Designing a minibinder against an HD domain-containing protein

The starting design is a 63-residue minibinder that lies along a strand of its target, an HD domain-containing protein from Methanobacteriaceae. All structures and binding outcomes here are computed predictions, not measurements.

Target sequence: MENLARDDIDLKSHSTDRMKKRQIKVKWIYHCIISEKLGGILKQRSYRFRLYYPHPEKPHRYDLIIVVDIFHDLAKFINVVTTYEEEIECRVR

Starting design: GPPPPRLTPTLTPKGNYWYDVRGLPEYSRRELLLAALRQPDPPGANPNPPDDPDEAARRRAAQ

A model of the two together, with the target as the first chain:
């Protein structure tokens, strides 16, 4: 059995700055990705997706949304563009 | 090997494709993303989508 390691996830520096501003914890991102409890995928274009996960600490009110770029057939390397929380009733926007 | 997941899109009001994958717990994230990569782009896809989709909503809330 193979789990996705932390090294397979690329957090860009500007994403880290936005995370501090929004008080998003890096451990939430790793928890979501490792748990694989993916709830939804929003496709914006060929390589840009919003991954909707239950929020690790506030799952009854919020999704944690991880915006990623996935290039080529290397879906095992995930480039995190940004991360934010969003109330569940705002899905599919 | 097992069949690839069948993703059924829902078109959102902003013109994106939504895939509810909660009904597909037998598939890994990688399998679901590979299936999503094979889906067609939404019509009128923005080649430079904003990376902060809530910016306009936050500006209105601040008024």

The binder's second strand and the adjoining loop pair with the target through backbone hydrogen bonds, from binder Y17, Y19 and V21 to target K43, I41 and G39, respectively. Binder W18 rests against target G40, I41, L42, Y52, R91 and V92. The binder's first helix sets L33, A36 and L37 on a hydrophobic patch formed by target I41, F49, L51 and I70. Farther along, binder D51 and D52 form salt bridges with target R18 and R22. This design is the current lead as editing begins.

1. Carrying R22N, L32Q, L33Q and P49N, the binder is predicted to bind far more weakly than the current lead, and the edits are dropped. The variant cannot be placed reliably, so its contacts are unknown. Binder L33 had rested on target L51 and I70, where a polar glutamine plausibly fits poorly, although the other edits may contribute.

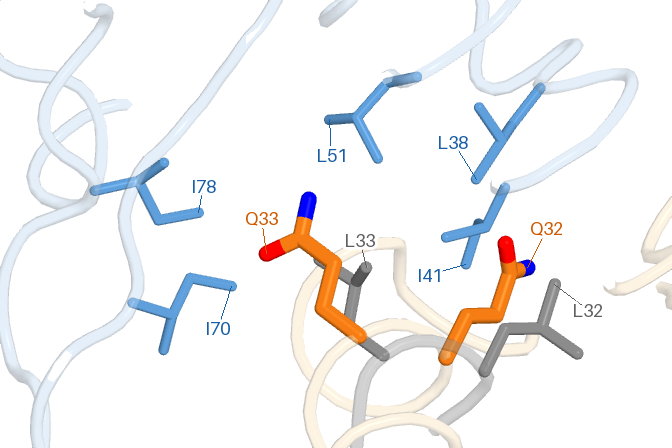
L33Q and L32Q near target L38, I41, L51 and I70, with old side chains gray, new ones orange and target residues blue. The close-ups each come from a single predicted structure, whose polar contacts are dashed; the discussion ignores those that don't recur across predictions.

2. Combining T10R, N16L, Q39E and E55D yields a binder expected to grip the target more firmly than the current lead, which it replaces. On the second strand, L16 meets target L42 and Q44 as the asparagine did, but offers a more hydrophobic surface. In the second helix, D55 gains a salt bridge to target R18, while binder D51 switches to target R48. Binder R10 only grazes target V92, and E39 keeps its backbone bond to target K43. No single edit can be credited.

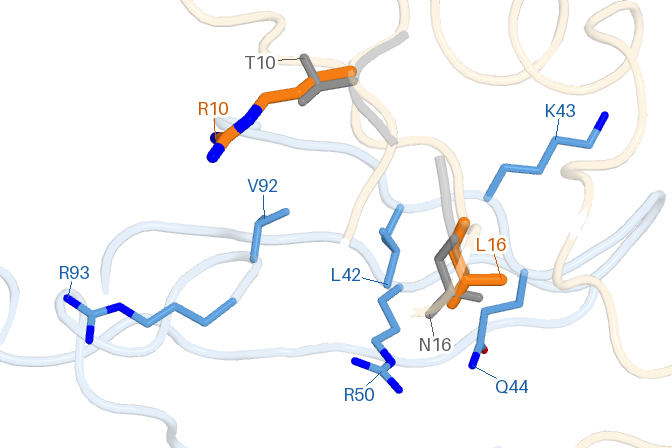
N16L and T10R near target L42, Q44, V92 and R93.

3. The complex formed by the target and the binder bearing Y17T, R29T and P49A is predicted to be far tighter than with the current lead. In the first helix, R29 had lain against target I33 and I78. The compact T29 stays on I33 and hydrogen-bonds to its backbone and to target Y53, which may explain the gain, though the edit is not tested alone. Binder T17 preserves the strand pairing, and A49 gives up the proline's contacts with target R45 and R48. This variant becomes the current lead.

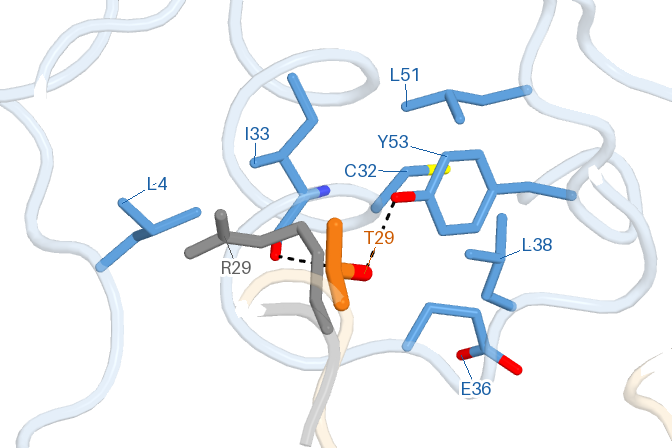
R29T among target I33, E36, L38 and Y53.

4. With R10T, L16N and E39Q, the binder is impaired in predicted binding relative to the current lead, which stays. Binder position 10 loses its hydrogen bond to the backbone of target R93, and position 39 now only brushes target K43. Binder N16 bonds to the backbone of K43 but leaves target Q44. These edits restore starting residues, so R10, L16 and E39 appear useful as a group.

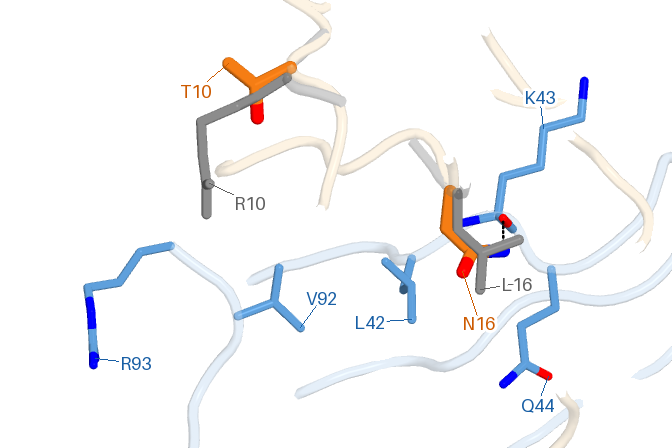
L16N and R10T beside target L42, K43, Q44 and R93.

5. Introducing P25E, P47Y and D51W yields a binder modelled to grip less firmly than the current lead, so it is set aside. Binder D51 had lain against target R48, V67 and V81, with a salt bridge to R48, whereas the bulky tryptophan finds no stable partner. Binder E25 keeps the backbone bond to target K37 but loses the proline's packing. New contacts from Y47 to target K43, Q44 and R45 apparently do not compensate.

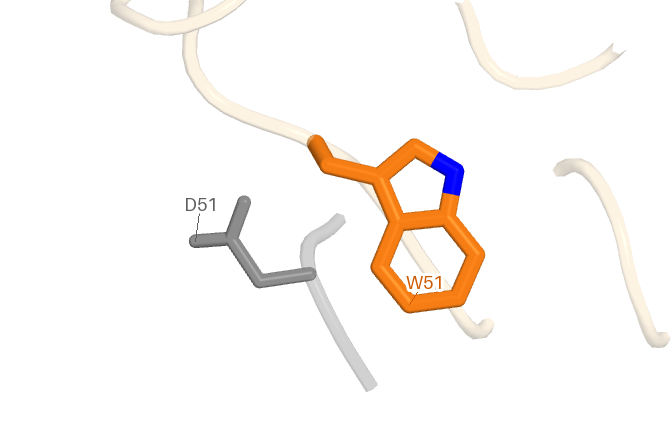
D51W, with the old binder laid onto the new pose and no target residue close enough to draw.

6. The complex bearing T17Y, W18T and P47D is computed to be looser than with the current lead, and the edits are discarded. Binder T18 still reaches target L42 and V92 but loses G40, I41, Y52 and R91. A small side chain probably cannot cover the surface that tryptophan spans. Binder Y17 keeps the strand pairing, and D47 adds a salt bridge to target R45 without rescuing the variant.

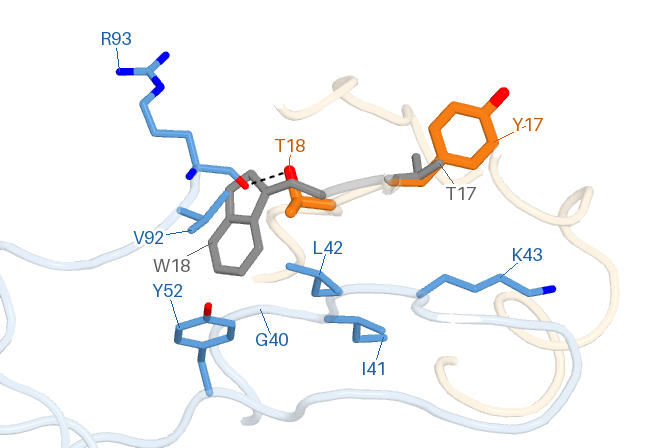
W18T and T17Y against target G40, I41, L42, K43 and Y52.

7. Carrying R10T, L16N, T17Y and E39Q, the binder is predicted to bind less well than the current lead, which is kept. Binder T10 loses contact with target R93, while the other edited positions keep their partners. Variant 4 also falls behind with these edits minus T17Y, so there is no clear sign that the tyrosine itself does harm.

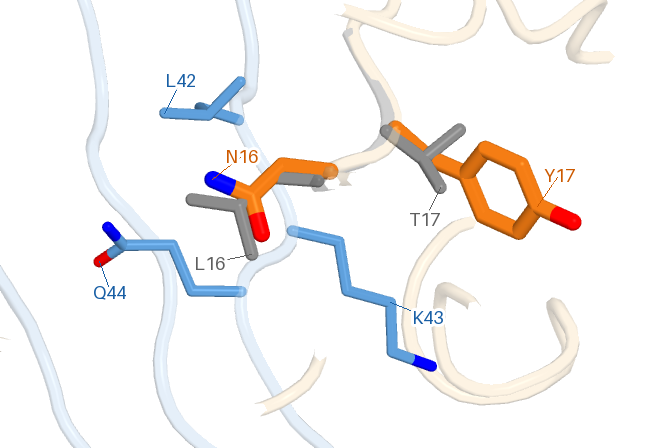
L16N and T17Y alongside target L42, K43 and Q44.

8. Together, L11E, D51A, D54E and D55E yield a binder expected to grip about as firmly as the current lead, and they are not adopted. Binder positions 51 and 55 lose their salt bridges to target R48 and R18, while E54 keeps those to target K21 and R22. Binder position 11 remains off the interface. The lost bridges seem dispensable, perhaps because water competes well for charged groups at a protein's surface.

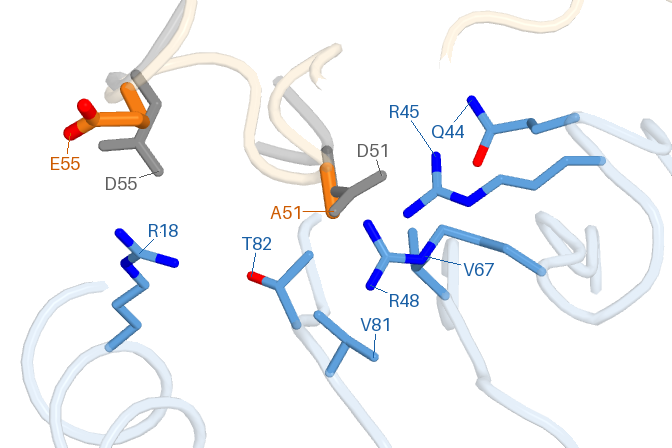
D51A and D55E near target R18, R48, V67 and V81.

9. With T17F, L37K, E39Q and R58P, the predicted complex is looser than with the current lead, which remains. In the first helix, L37 had nestled against target Y47, F49, I70 and A75. Lysine keeps F49 and I70 and adds hydrogen bonds to the target backbone, but a charge in this hydrophobic setting may be costly. Binder P58 removes a positive charge near target R18, yet proline could also disturb the second helix.

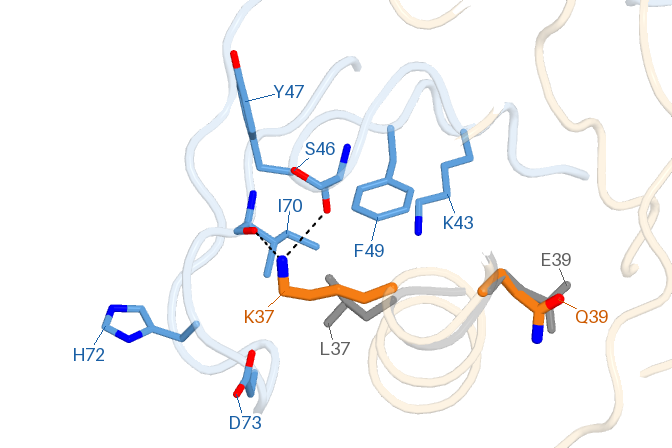
L37K and E39Q near target K43, S46, F49 and I70.

10. Carrying R30K, L32E, L33F and D51H, the binder is greatly impaired in modelled binding, and the current lead stands. The binder shifts on the target. Its K30 gains salt bridges to target E2 and D8, but E32 leaves target L38, F33 loses target F49, and H51 lacks the bridge to target R48. The backbone bond from binder R22 to target G39 also goes. Charge and bulk in place of the helix leucines may spoil the fit.

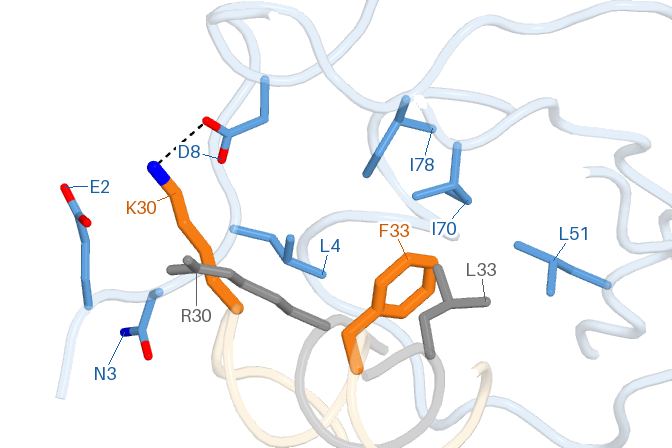
R30K and L33F among target E2, L4, D8, L51 and I78.

11. The edits W18D, V21Y and D41L yield a binder predicted to grip far less firmly than the current lead, and none is retained. Of the tryptophan's target partners, D18 keeps only L42. Binder Y21 finds new hydrogen bonds, but positions 21 and 22 both lose their pairing with target G39, and binder L41 loses the bond to target S46. Weakened packing and pairing along the strand probably act together.

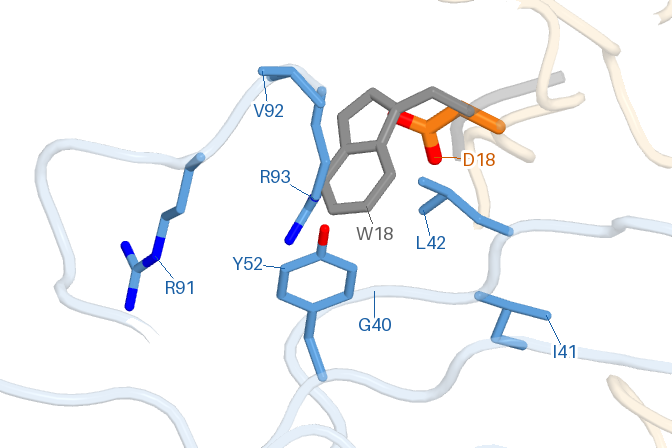
W18D facing target G40, I41, L42, Y52 and R93.

12. The complex bearing T17D, Y19S and D55E is expected to be far looser than with the current lead, so the variant is dropped. Binder positions 17 and 19 lose their backbone bonds to target K43 and I41, and W18 slips off target I41 and L42. Aspartate and serine favor strands less than threonine and tyrosine do, which may explain the unpairing. Binder E55 loses the bridge to target R18, but variant 8 tolerates that.

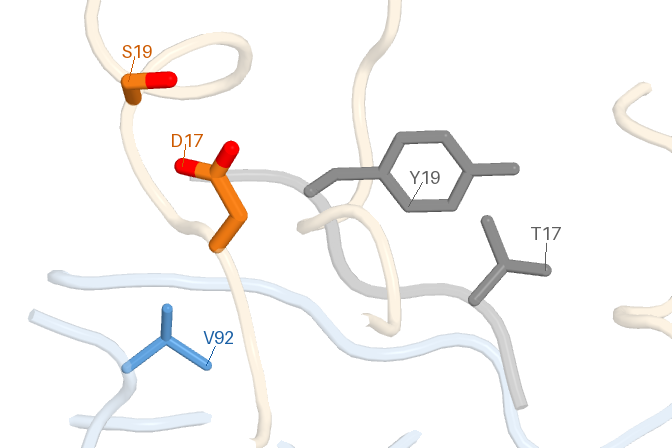
Y19S and T17D with target V92, the old binder laid onto the new pose.

13. With P25Q, A45E, D51Y and D52Y, the binder has weaker computed binding than the current lead and is not kept. Binder D52 had formed salt bridges with target R18 and R22 and a hydrogen bond with target T82, whereas tyrosine merely skims target S46. Binder Y51 loses the bridge to target R48, and packing is lost at binder positions 25 and 45. Since variant 8 tolerates losing D51, the loss of D52 is a reasonable suspect.

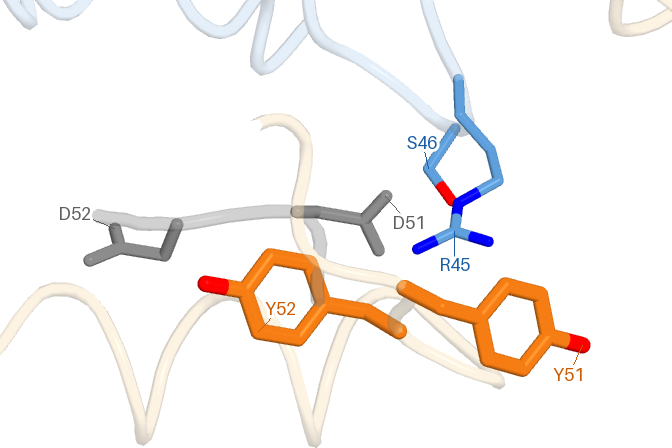
D51Y and D52Y near target R45 and S46, the old binder laid onto the new pose.

14. Combining R10K, D20E and L33K yields a binder modelled to grip far less firmly than the current lead, which stays. No dependable pose emerges to explain this. R10K and D20E conserve charge, whereas L33K puts a charge where leucine met target F49 and L51. As in variant 1, a polar residue at binder position 33 is the likeliest cause.

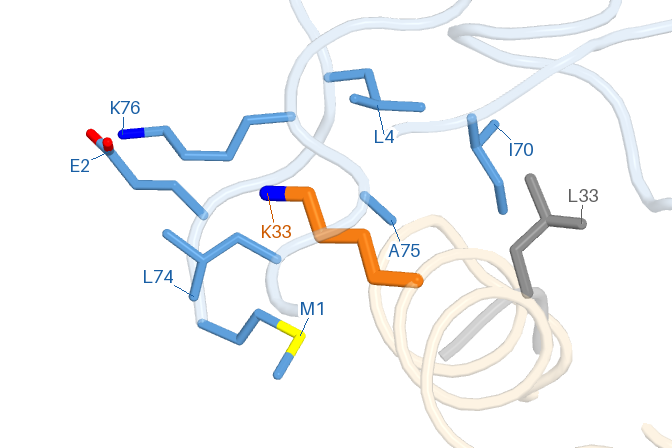
L33K near target L4, I70, L74 and A75, the variant laid onto the earlier design's pose.

15. The complex bearing L32F, E39D and N46M is predicted to be much looser than with the current lead, and the edits are abandoned. Binder F32 still touches target L38, but D39 and M46 lose backbone bonds to target K43 and R45. Binder L16, W18 and A36 each shed some packing as well. These scattered changes do not fully explain so large a drop.

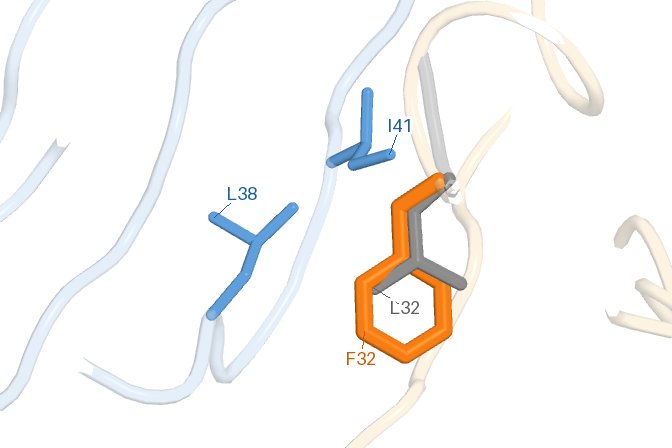
L32F beside target L38 and I41.

16. Carrying T17D, W18R, D20N and T29V, the binder is expected to bind far more weakly, leaving the current lead in place. The pose moves, binder positions 17 and 18 lose all stable contact, and Y19 unpairs from target I41. Arginine is plausibly a poor substitute for tryptophan near target R91. Binder V29 resembles threonine in shape but lacks its hydroxyl, and the hydrogen bonds to target I33 and Y53 disappear.

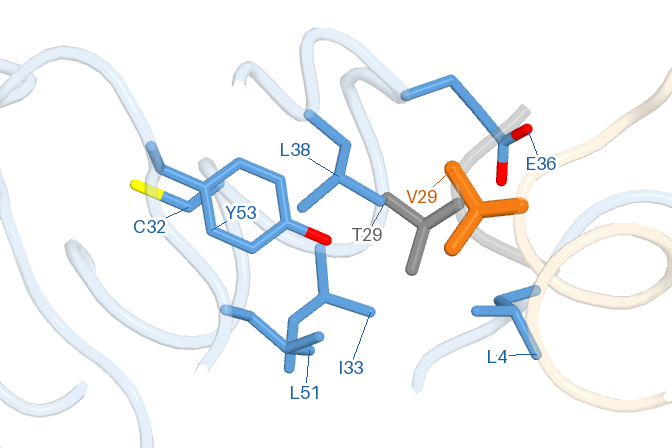
T29V among target L4, I33, E36, L38 and Y53.

17. Introducing R30K, L34A, D41P and P42G yields a binder computed to grip less firmly than the current lead, so it goes no further. Binder A34 no longer reaches target M1, L74 and A75, and G42 loses the proline's contacts with target K43, Q44 and R45. Binder K30 trades hydrogen bonds to the target backbone for a salt bridge with target E2, while P41 loses the bond to target S46. The smaller side chains probably sacrifice useful packing.

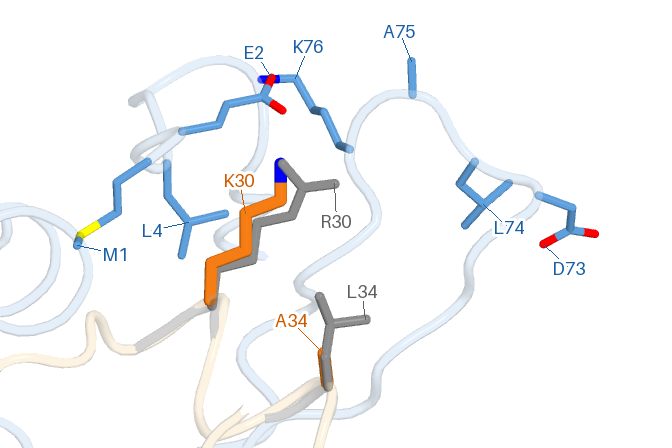
R30K and L34A near target M1, E2, L4, L74 and A75.

18. With W18Y, R22Y and P47Q, the modelled complex is looser than with the current lead, which is retained. Binder Y18 preserves most of the tryptophan's contacts but misses target R91. Binder Y22 removes a positive charge near that arginine and still pairs with target G39. Elsewhere, binder T29 loses its bonds to target I33 and Y53, so the cost may lie partly away from the edits.

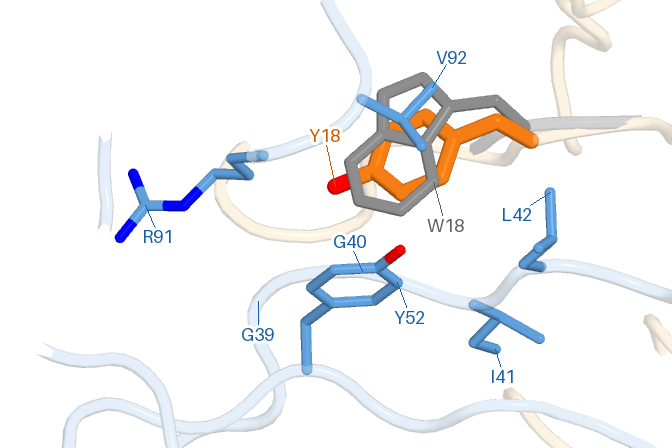
W18Y against target G40, I41, L42, Y52, R91 and V92.

The best design overall is variant 3, which carries T10R, N16L, Y17T, R29T, Q39E, P49A and E55D. It is predicted to bind far better than the starting design, and its interface is modelled with confidence.

Final design: GPPPPRLTPRLTPKGLTWYDVRGLPEYSTRELLLAALREPDPPGANPNAPDDPDDAARRRAAQ

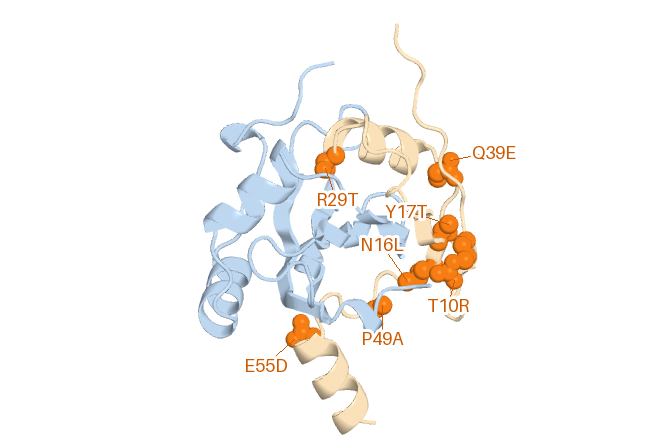
The whole final complex, with the target pale blue, the binder pale orange and side chains that differ from the start as orange spheres.

The predictions favor a binder that pairs with the target strand from G39 to K43 and covers the surfaces beside it. Because edits come in groups, preferences at single positions are inferences. Along the binder's pairing strand, they point to leucine at 16, strand-forming residues at 17 and 19, and a broad tryptophan at 18, with support from binder R10 and E39. In the first helix, they favor a small hydrogen-bonding threonine at 29, facing target I33 and Y53, and leucines at 32, 33, 34 and 37. Acidic residues at binder 52 and 54 suit target R18, K21 and R22, while the salt bridges from binder 51 and 55 seem optional.

The predictions argue against polar or bulkier residues at binder 33, small or charged residues at 18, aspartate at 17, serine at 19, and aromatic residues at 51. New salt bridges should not be counted on to repay lost strand pairing or hydrophobic packing.